Student: The target is a DUF3077 domain-containing protein from Pseudomonas.

Target sequence: MMGQATTIQNRFCAFAGDTKEMPLFSVNAGVPADSALESASCLLYTVQRMLTSAADGKGMDEVQSSAILILVDQAKAALDAAWEGIDDAKGLLLTAQAEE

Starting minibinder: STEEERLVREFMDKSIEKLEKLLDDLVEGKDKEESIQKAKDSIIEHLNKFLKEKEGVISERSRKRVINFVNQFLNVADQL

Predicted starting complex, target first:
Amino acid sequence: MMGQATTIQNRFCAFAGDTKEMPLFSVNAGVPADSALESASCLLYTVQRMLTSAADGKGMDEVQSSAILILVDQAKAALDAAWEGIDDAKGLLLTAQAEE
Amino acid sequence: STEEERLVREFMDKSIEKLEKLLDDLVEGKDKEESIQKAKDSIIEHLNKFLKEKEGVISERSRKRVINFVNQFLNVADQL
């Protein structure tokens, strides 16, 4: 069983364009990976509902697009942080098994 | 549980309706600062009412989920 895989710090810049070296936001390190994945899932659920409304005839303008981008950026950052934390935990497990 | 999951889902759906109303108000050209503040007040009231009415009915995990969901929306509102 994967024990307590946790996130890594994941810096991202939701609205500063292509300034990769000066992120506005980050995912905190040490968050349980399953909690981070649940948060990402909730963010994507919101995106799904907003996109469903747009497809059902509401349409989409700049304000809705900006809100969706904010939600997607946060979800992806949380997912990536959890994924790398799970990979780190998996590597430690494989190393422990090999040293038997 | 299925009943607890249903209650959380209904909370999230209503919260998303409040976010969509905020966005509609902004598209219609209503005052931005006023519209954002009204949406924040509305979703916080919705959260507080849910937590009070469902005290002892939902798990700590579900309580944390709805609080986190509201924090996500407050964060989006601050970035508009």
């Amino acid at each position: 069983m994967m024990g307590q895989a946790t996130t890594i710090q994941n810096r991202f810049c939701a609205f500063a364009g292509d300034t990769k070296e000066m992120p506005l936001f980050s995912v905190n390190a040490g968050v349980p990976a399953d909690s981070a994945l649940e948060s990402a899932s909730c963010l994507l659920y919101t995106v799904q509902r907003m996109l469903t409304s747009a497809a059902d005839g509401k349409g989409m303008d700049e304000v809705q697009s900006s809100a969706i981008l904010i939600l997607v950026d946060q979800a992806k950052a949380a997912l990536d942080a959890a994924w790398e934390g799970i990979d780190d935990a998996k590597g430690l497990l494989l190393t422990a098994q090999a040293e038997e | 549980s299925t009943e607890e999951e249903r209650l959380v889902r209904e909370f999230m759906d209503k919260s998303i309706e409040k976010l969509e109303k905020l966005l509609d108000d902004l598209v219609e050209g209503k005052d931005k600062e006023e519209s954002i503040q009204k949406a924040k007040d509305s979703i916080i009231e919705h959260l507080n009412k849910f937590l009070k009415e469902k005290e002892g009915v939902i798990s700590e995990r579900s309580r944390k989920r709805v609080i986190n969901f509201v924090n996500q929306f407050l964060n989006v509102a601050d970035q508009l």

Tutor: All the structures and outcomes here are computed predictions, not measurements.

Student: Does the binder swap L23->A make association with the target less stable?

Tutor: No, predicted stability is about the same. L23, in helix 1, rests against target V63, Q64 and A67, while alanine reaches only V63. Binder L19 and E20 now meet target M50, which may compensate, though some helix 3 packing is lost. The starting design remains the current lead.

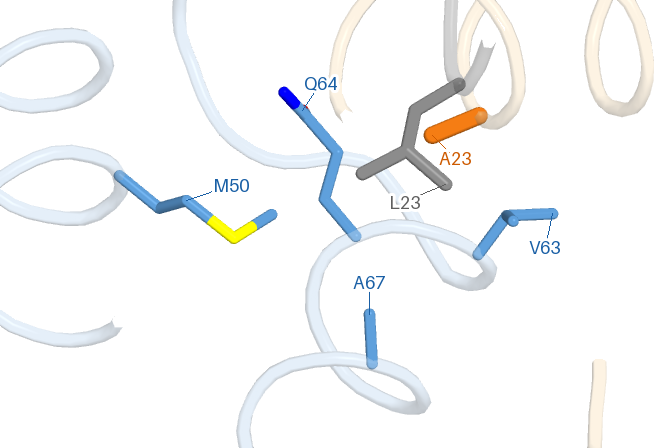
L23->A beside target M50, V63, Q64 and A67, with the old side chain gray, the new one orange and target residues blue. These views use one predicted model apiece and draw its polar contacts as dashes; some don't hold up in repeat predictions, and the text doesn't count them.

Student: What happens to binding when the binder carries R9->E and Q79->M?

Tutor: Predicted binding stays level, so neither is kept. In helix 1, glutamate loses most of R9's contact with target Y45. In helix 3, methionine lies against target F25 and I70, as Q79 does.

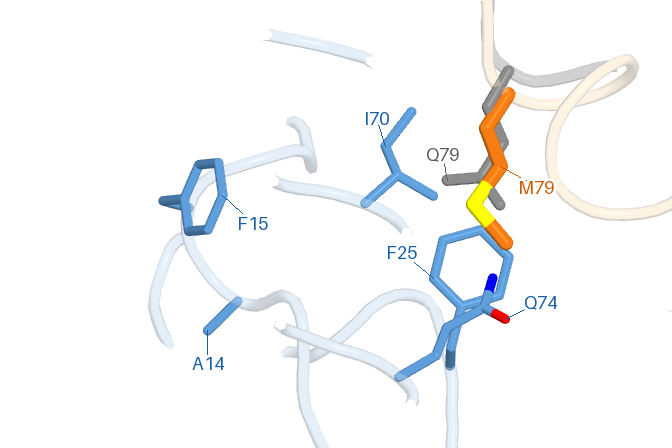
Q79->M with target A14, F15, F25, I70 and Q74.

Student: What's the verdict on L23->G?

Tutor: Unfavorable: weaker predicted binding. This mutant cannot be placed reliably on the target. Glycine offers no side chain to target V63, Q64 and A67 and, unlike alanine, tends to loosen helices, which may explain the difference.

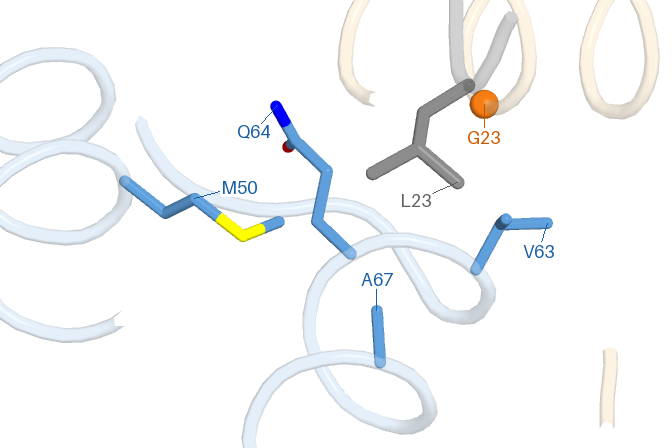
L23->G with target M50, V63, Q64 and A67.

Student: By your best estimate, does R61->K strengthen, weaken or preserve binding?

Tutor: Preserves it, by this estimate. R61, in helix 3, forms a salt bridge with target E38, which the shorter lysine hardly reaches, so that bridge seems dispensable. The current lead stands.

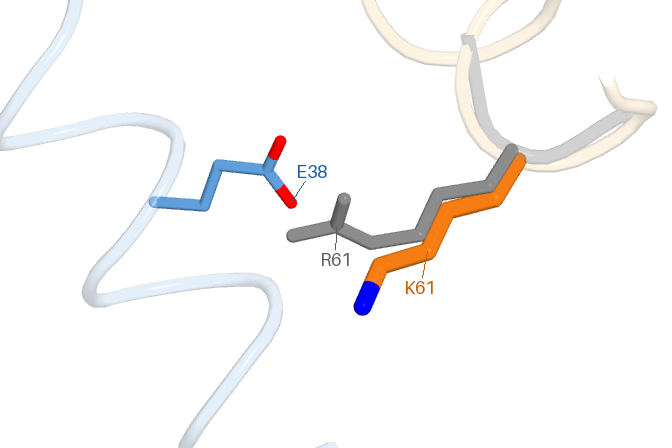
R61->K with target E38.

Student: How would N75->T change engagement with the target?

Tutor: It leaves predicted engagement unchanged and is not kept. Either polar side chain at this helix 3 position only grazes target Q74.

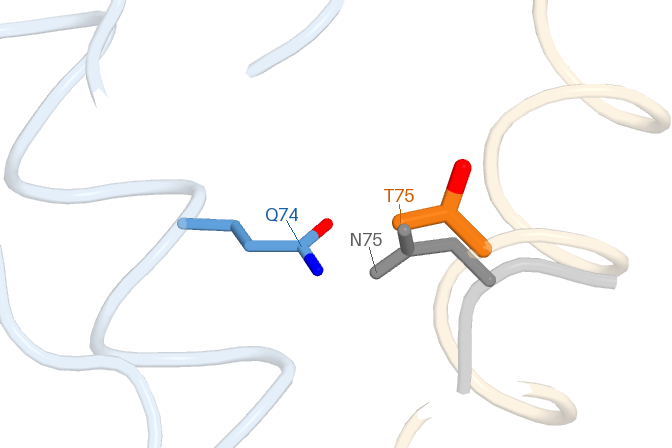
N75->T with target Q74.

Student: Do R9->H and D24->S together make association less stable?

Tutor: Yes, it is predicted to become less stable. In the current lead, these helix 1 residues supply packing against target Y45 and a salt bridge to target K58, respectively. Serine cannot preserve that charge pair, but the mutant's placement is uncertain and neither swap can be blamed alone.

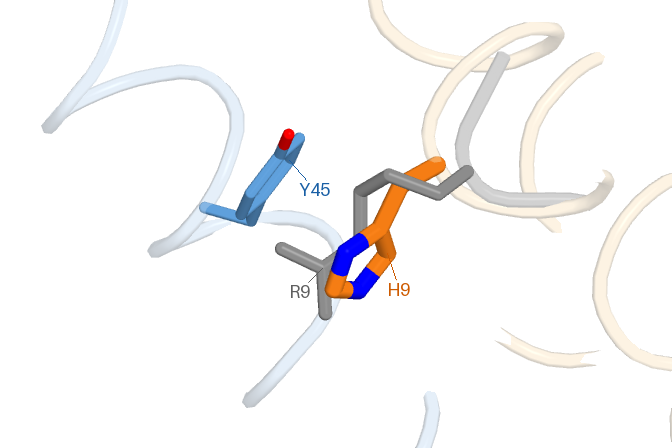
R9->H with target Y45.

Student: What happens to binding with V27->S?

Tutor: Binding is predicted to improve. V27, in helix 1, sits against target D61 and V63, whereas serine hydrogen-bonds to D61. A hydroxyl plausibly suits that carboxylate better than a nonpolar group does. This mutant becomes the current lead.

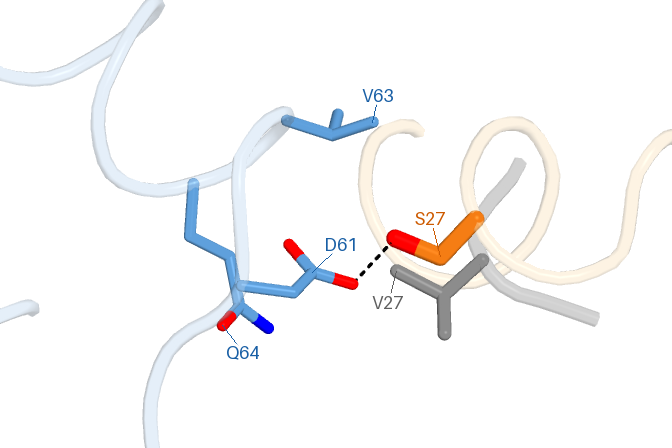
V27->S with target D61, V63 and Q64.

Student: What's the binding verdict on L23->M?

Tutor: Unfavorable: weaker modelled binding, so leucine stays. Both side chains touch target V63, Q64 and A67, so the contacts don't explain the loss. Perhaps flexible methionine costs more to hold in place.

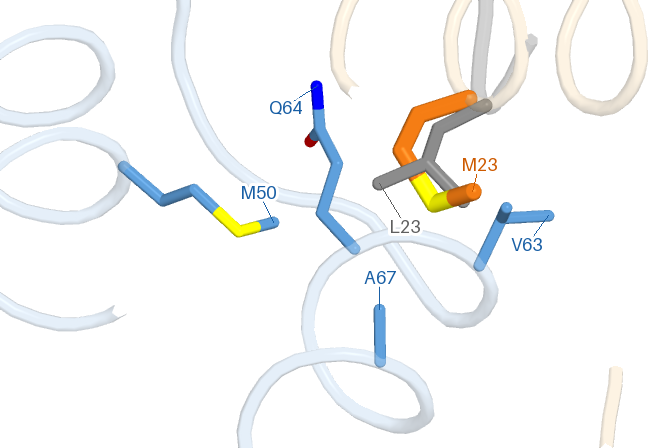
L23->M with target M50, V63, Q64 and A67.

Student: Would you expect R61->Y to strengthen, weaken or preserve binding?

Tutor: Preserve it, by this prediction. Tyrosine leans on target E38 and hydrogen-bonds to it, apparently an even trade for the salt bridge. The current lead keeps arginine.

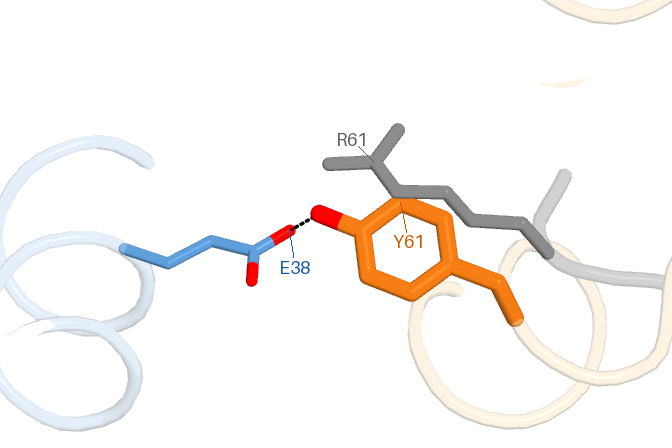
R61->Y with target E38.

Student: How would R61->K change engagement now that the binder has S27?

Tutor: Again, computed engagement is unchanged. The bridge to target E38 gives way to a marginal contact, and the swap is left behind.

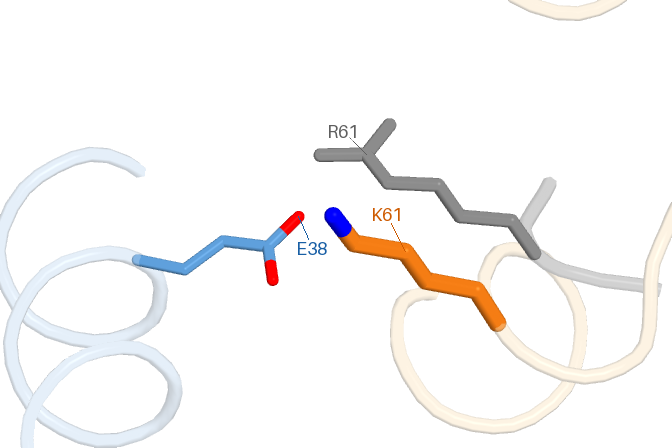
R61->K with target E38.

Student: Does D24->P make association less stable?

Tutor: Yes, far less stable in the prediction, with no dependable bound arrangement. Proline cannot form the salt bridge to target K58, and it lacks the backbone hydrogen-bond donor a helix needs, so it probably disrupts helix 1 too.

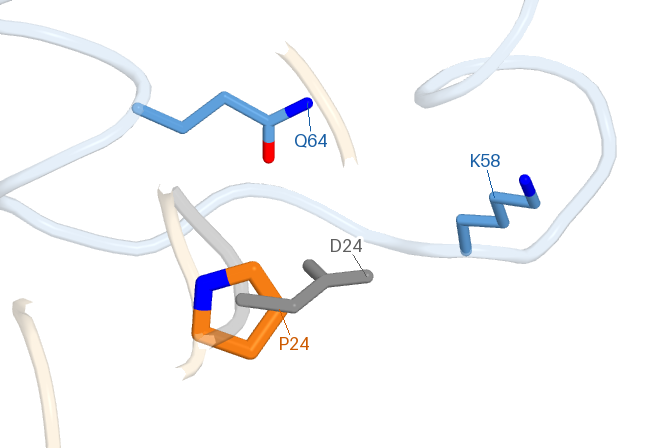
D24->P with target K58 and Q64.

Student: What happens when the binder carries V76->L?

Tutor: Modelled binding improves. V76, in helix 3, touches target I70 and L71. Leucine keeps both and reaches A67, probably filling this hydrophobic patch better. Binder S27 also gains a hydrogen bond to target Q64. The current lead now carries S27 and L76.

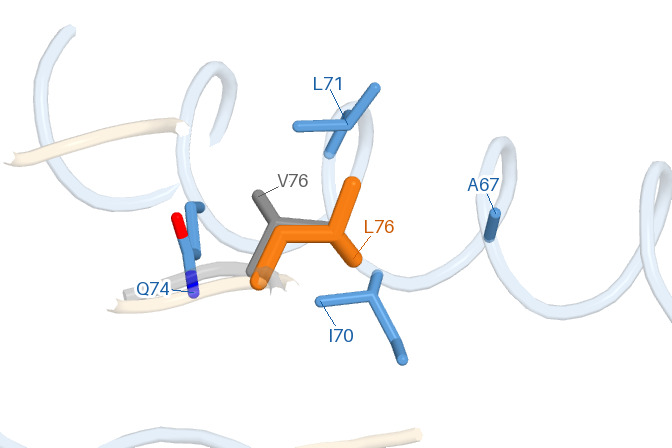
V76->L with target A67, I70, L71 and Q74.

Student: What's the verdict on E20->P with L26->G?

Tutor: Very unfavorable: much weaker predicted binding. E20's hydrogen bond to target S53 and L26's packing against target V63 both vanish. Binder I16 also loses target T46, and binder L23 loses target V63 and Q64. Two helix-destabilizing residues may distort helix 1, though their shares cannot be separated.

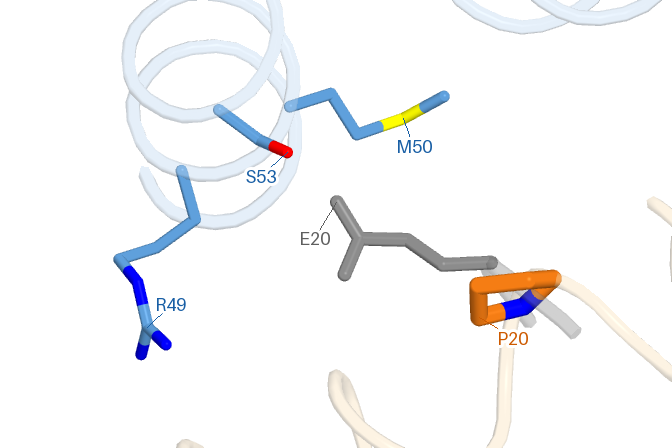
E20->P with target R49, M50 and S53.

Student: Do you estimate that R65->K with F73->H strengthens, weakens or preserves binding?

Tutor: Strengthens, by this estimate. Both lie in helix 3. Lysine gives up R65's salt bridge to target E38 but still lies against it, and adds target C42. F73 has no consistent partner, whereas histidine touches and hydrogen-bonds to target T46. Binder F69 also picks up target Y45. The new polar pairing and extra packing may both help, but neither swap is tested alone. Both join the current lead.

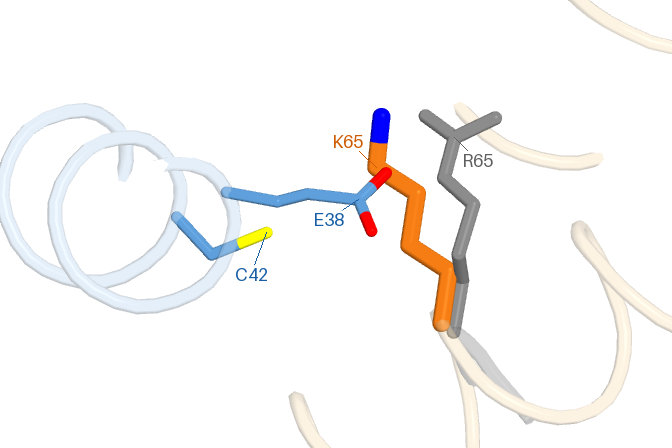
R65->K with target E38 and C42.

Student: How would Q72->V change engagement?

Tutor: It weakens predicted engagement. Q72, in helix 3, hydrogen-bonds to the backbone of target S39 and rests on target L43. Valine keeps only the L43 contact, and binder K65 loses target C42. A new hydrogen bond from binder Q79 to target Q74 apparently cannot compensate.

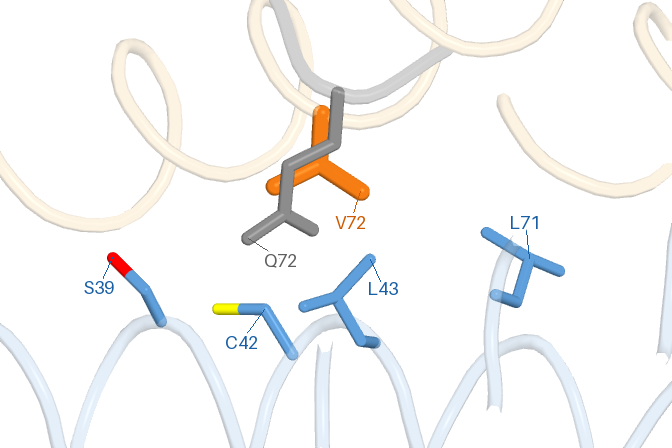
Q72->V with target S39, C42, L43 and L71.

Student: Does R9->W make association less stable?

Tutor: No, computed stability is about the same. In the current lead, R9 hydrogen-bonds to target Y45. Tryptophan packs against that ring instead, seemingly a fair exchange, and arginine stays.

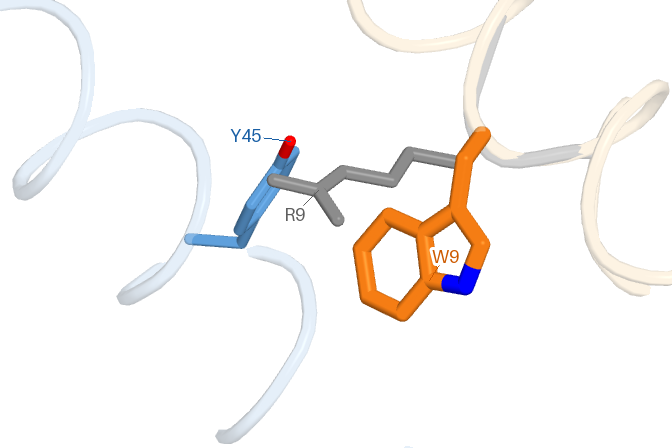
R9->W with target Y45.

Student: Which design comes out best overall?

Tutor: The one carrying V27->S, R65->K, F73->H and V76->L. It is predicted to bind far better than the start, and its interface is modelled with confidence.

Its sequence: STEEERLVREFMDKSIEKLEKLLDDLSEGKDKEESIQKAKDSIIEHLNKFLKEKEGVISERSRKKVINFVNQHLNLADQL

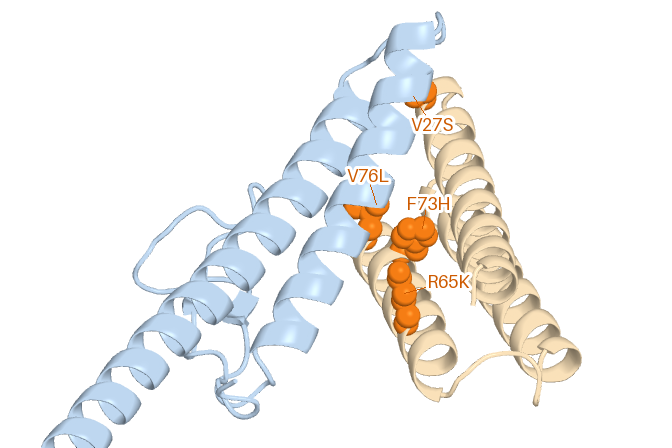
The whole final complex, with the target pale blue, the binder pale orange and side chains that differ from the start as orange spheres.

Student: So what does this target want from a binder?

Tutor: The predictions favor two intact helices that combine nonpolar packing with well-placed polar groups. On binder helix 1, M12 and I16 cover target Y45, while L23 and L26 meet the patch around target V63. Leucine suits position 23 and alanine is tolerated. Small, polar serine is favored over valine at 27, facing target D61. Binder D13, E20 and D24 pair with target R49, S53 and K58, respectively, though the separate worth of these bonds is unsettled.

On helix 3, the predictions favor leucine at 76 against target A67, I70 and L71, and glutamine at 72 to reach the backbone of target S39. They also favor binder K65 and H73 together, facing target E38, C42 and T46. Binder positions 9, 61, 75 and 79 appear more forgiving.

They argue against glycine or methionine at 23, valine at 72, the H9 and S24 combination and, above all, proline in helix 1, whether alone at 24 or at 20 alongside glycine at 26.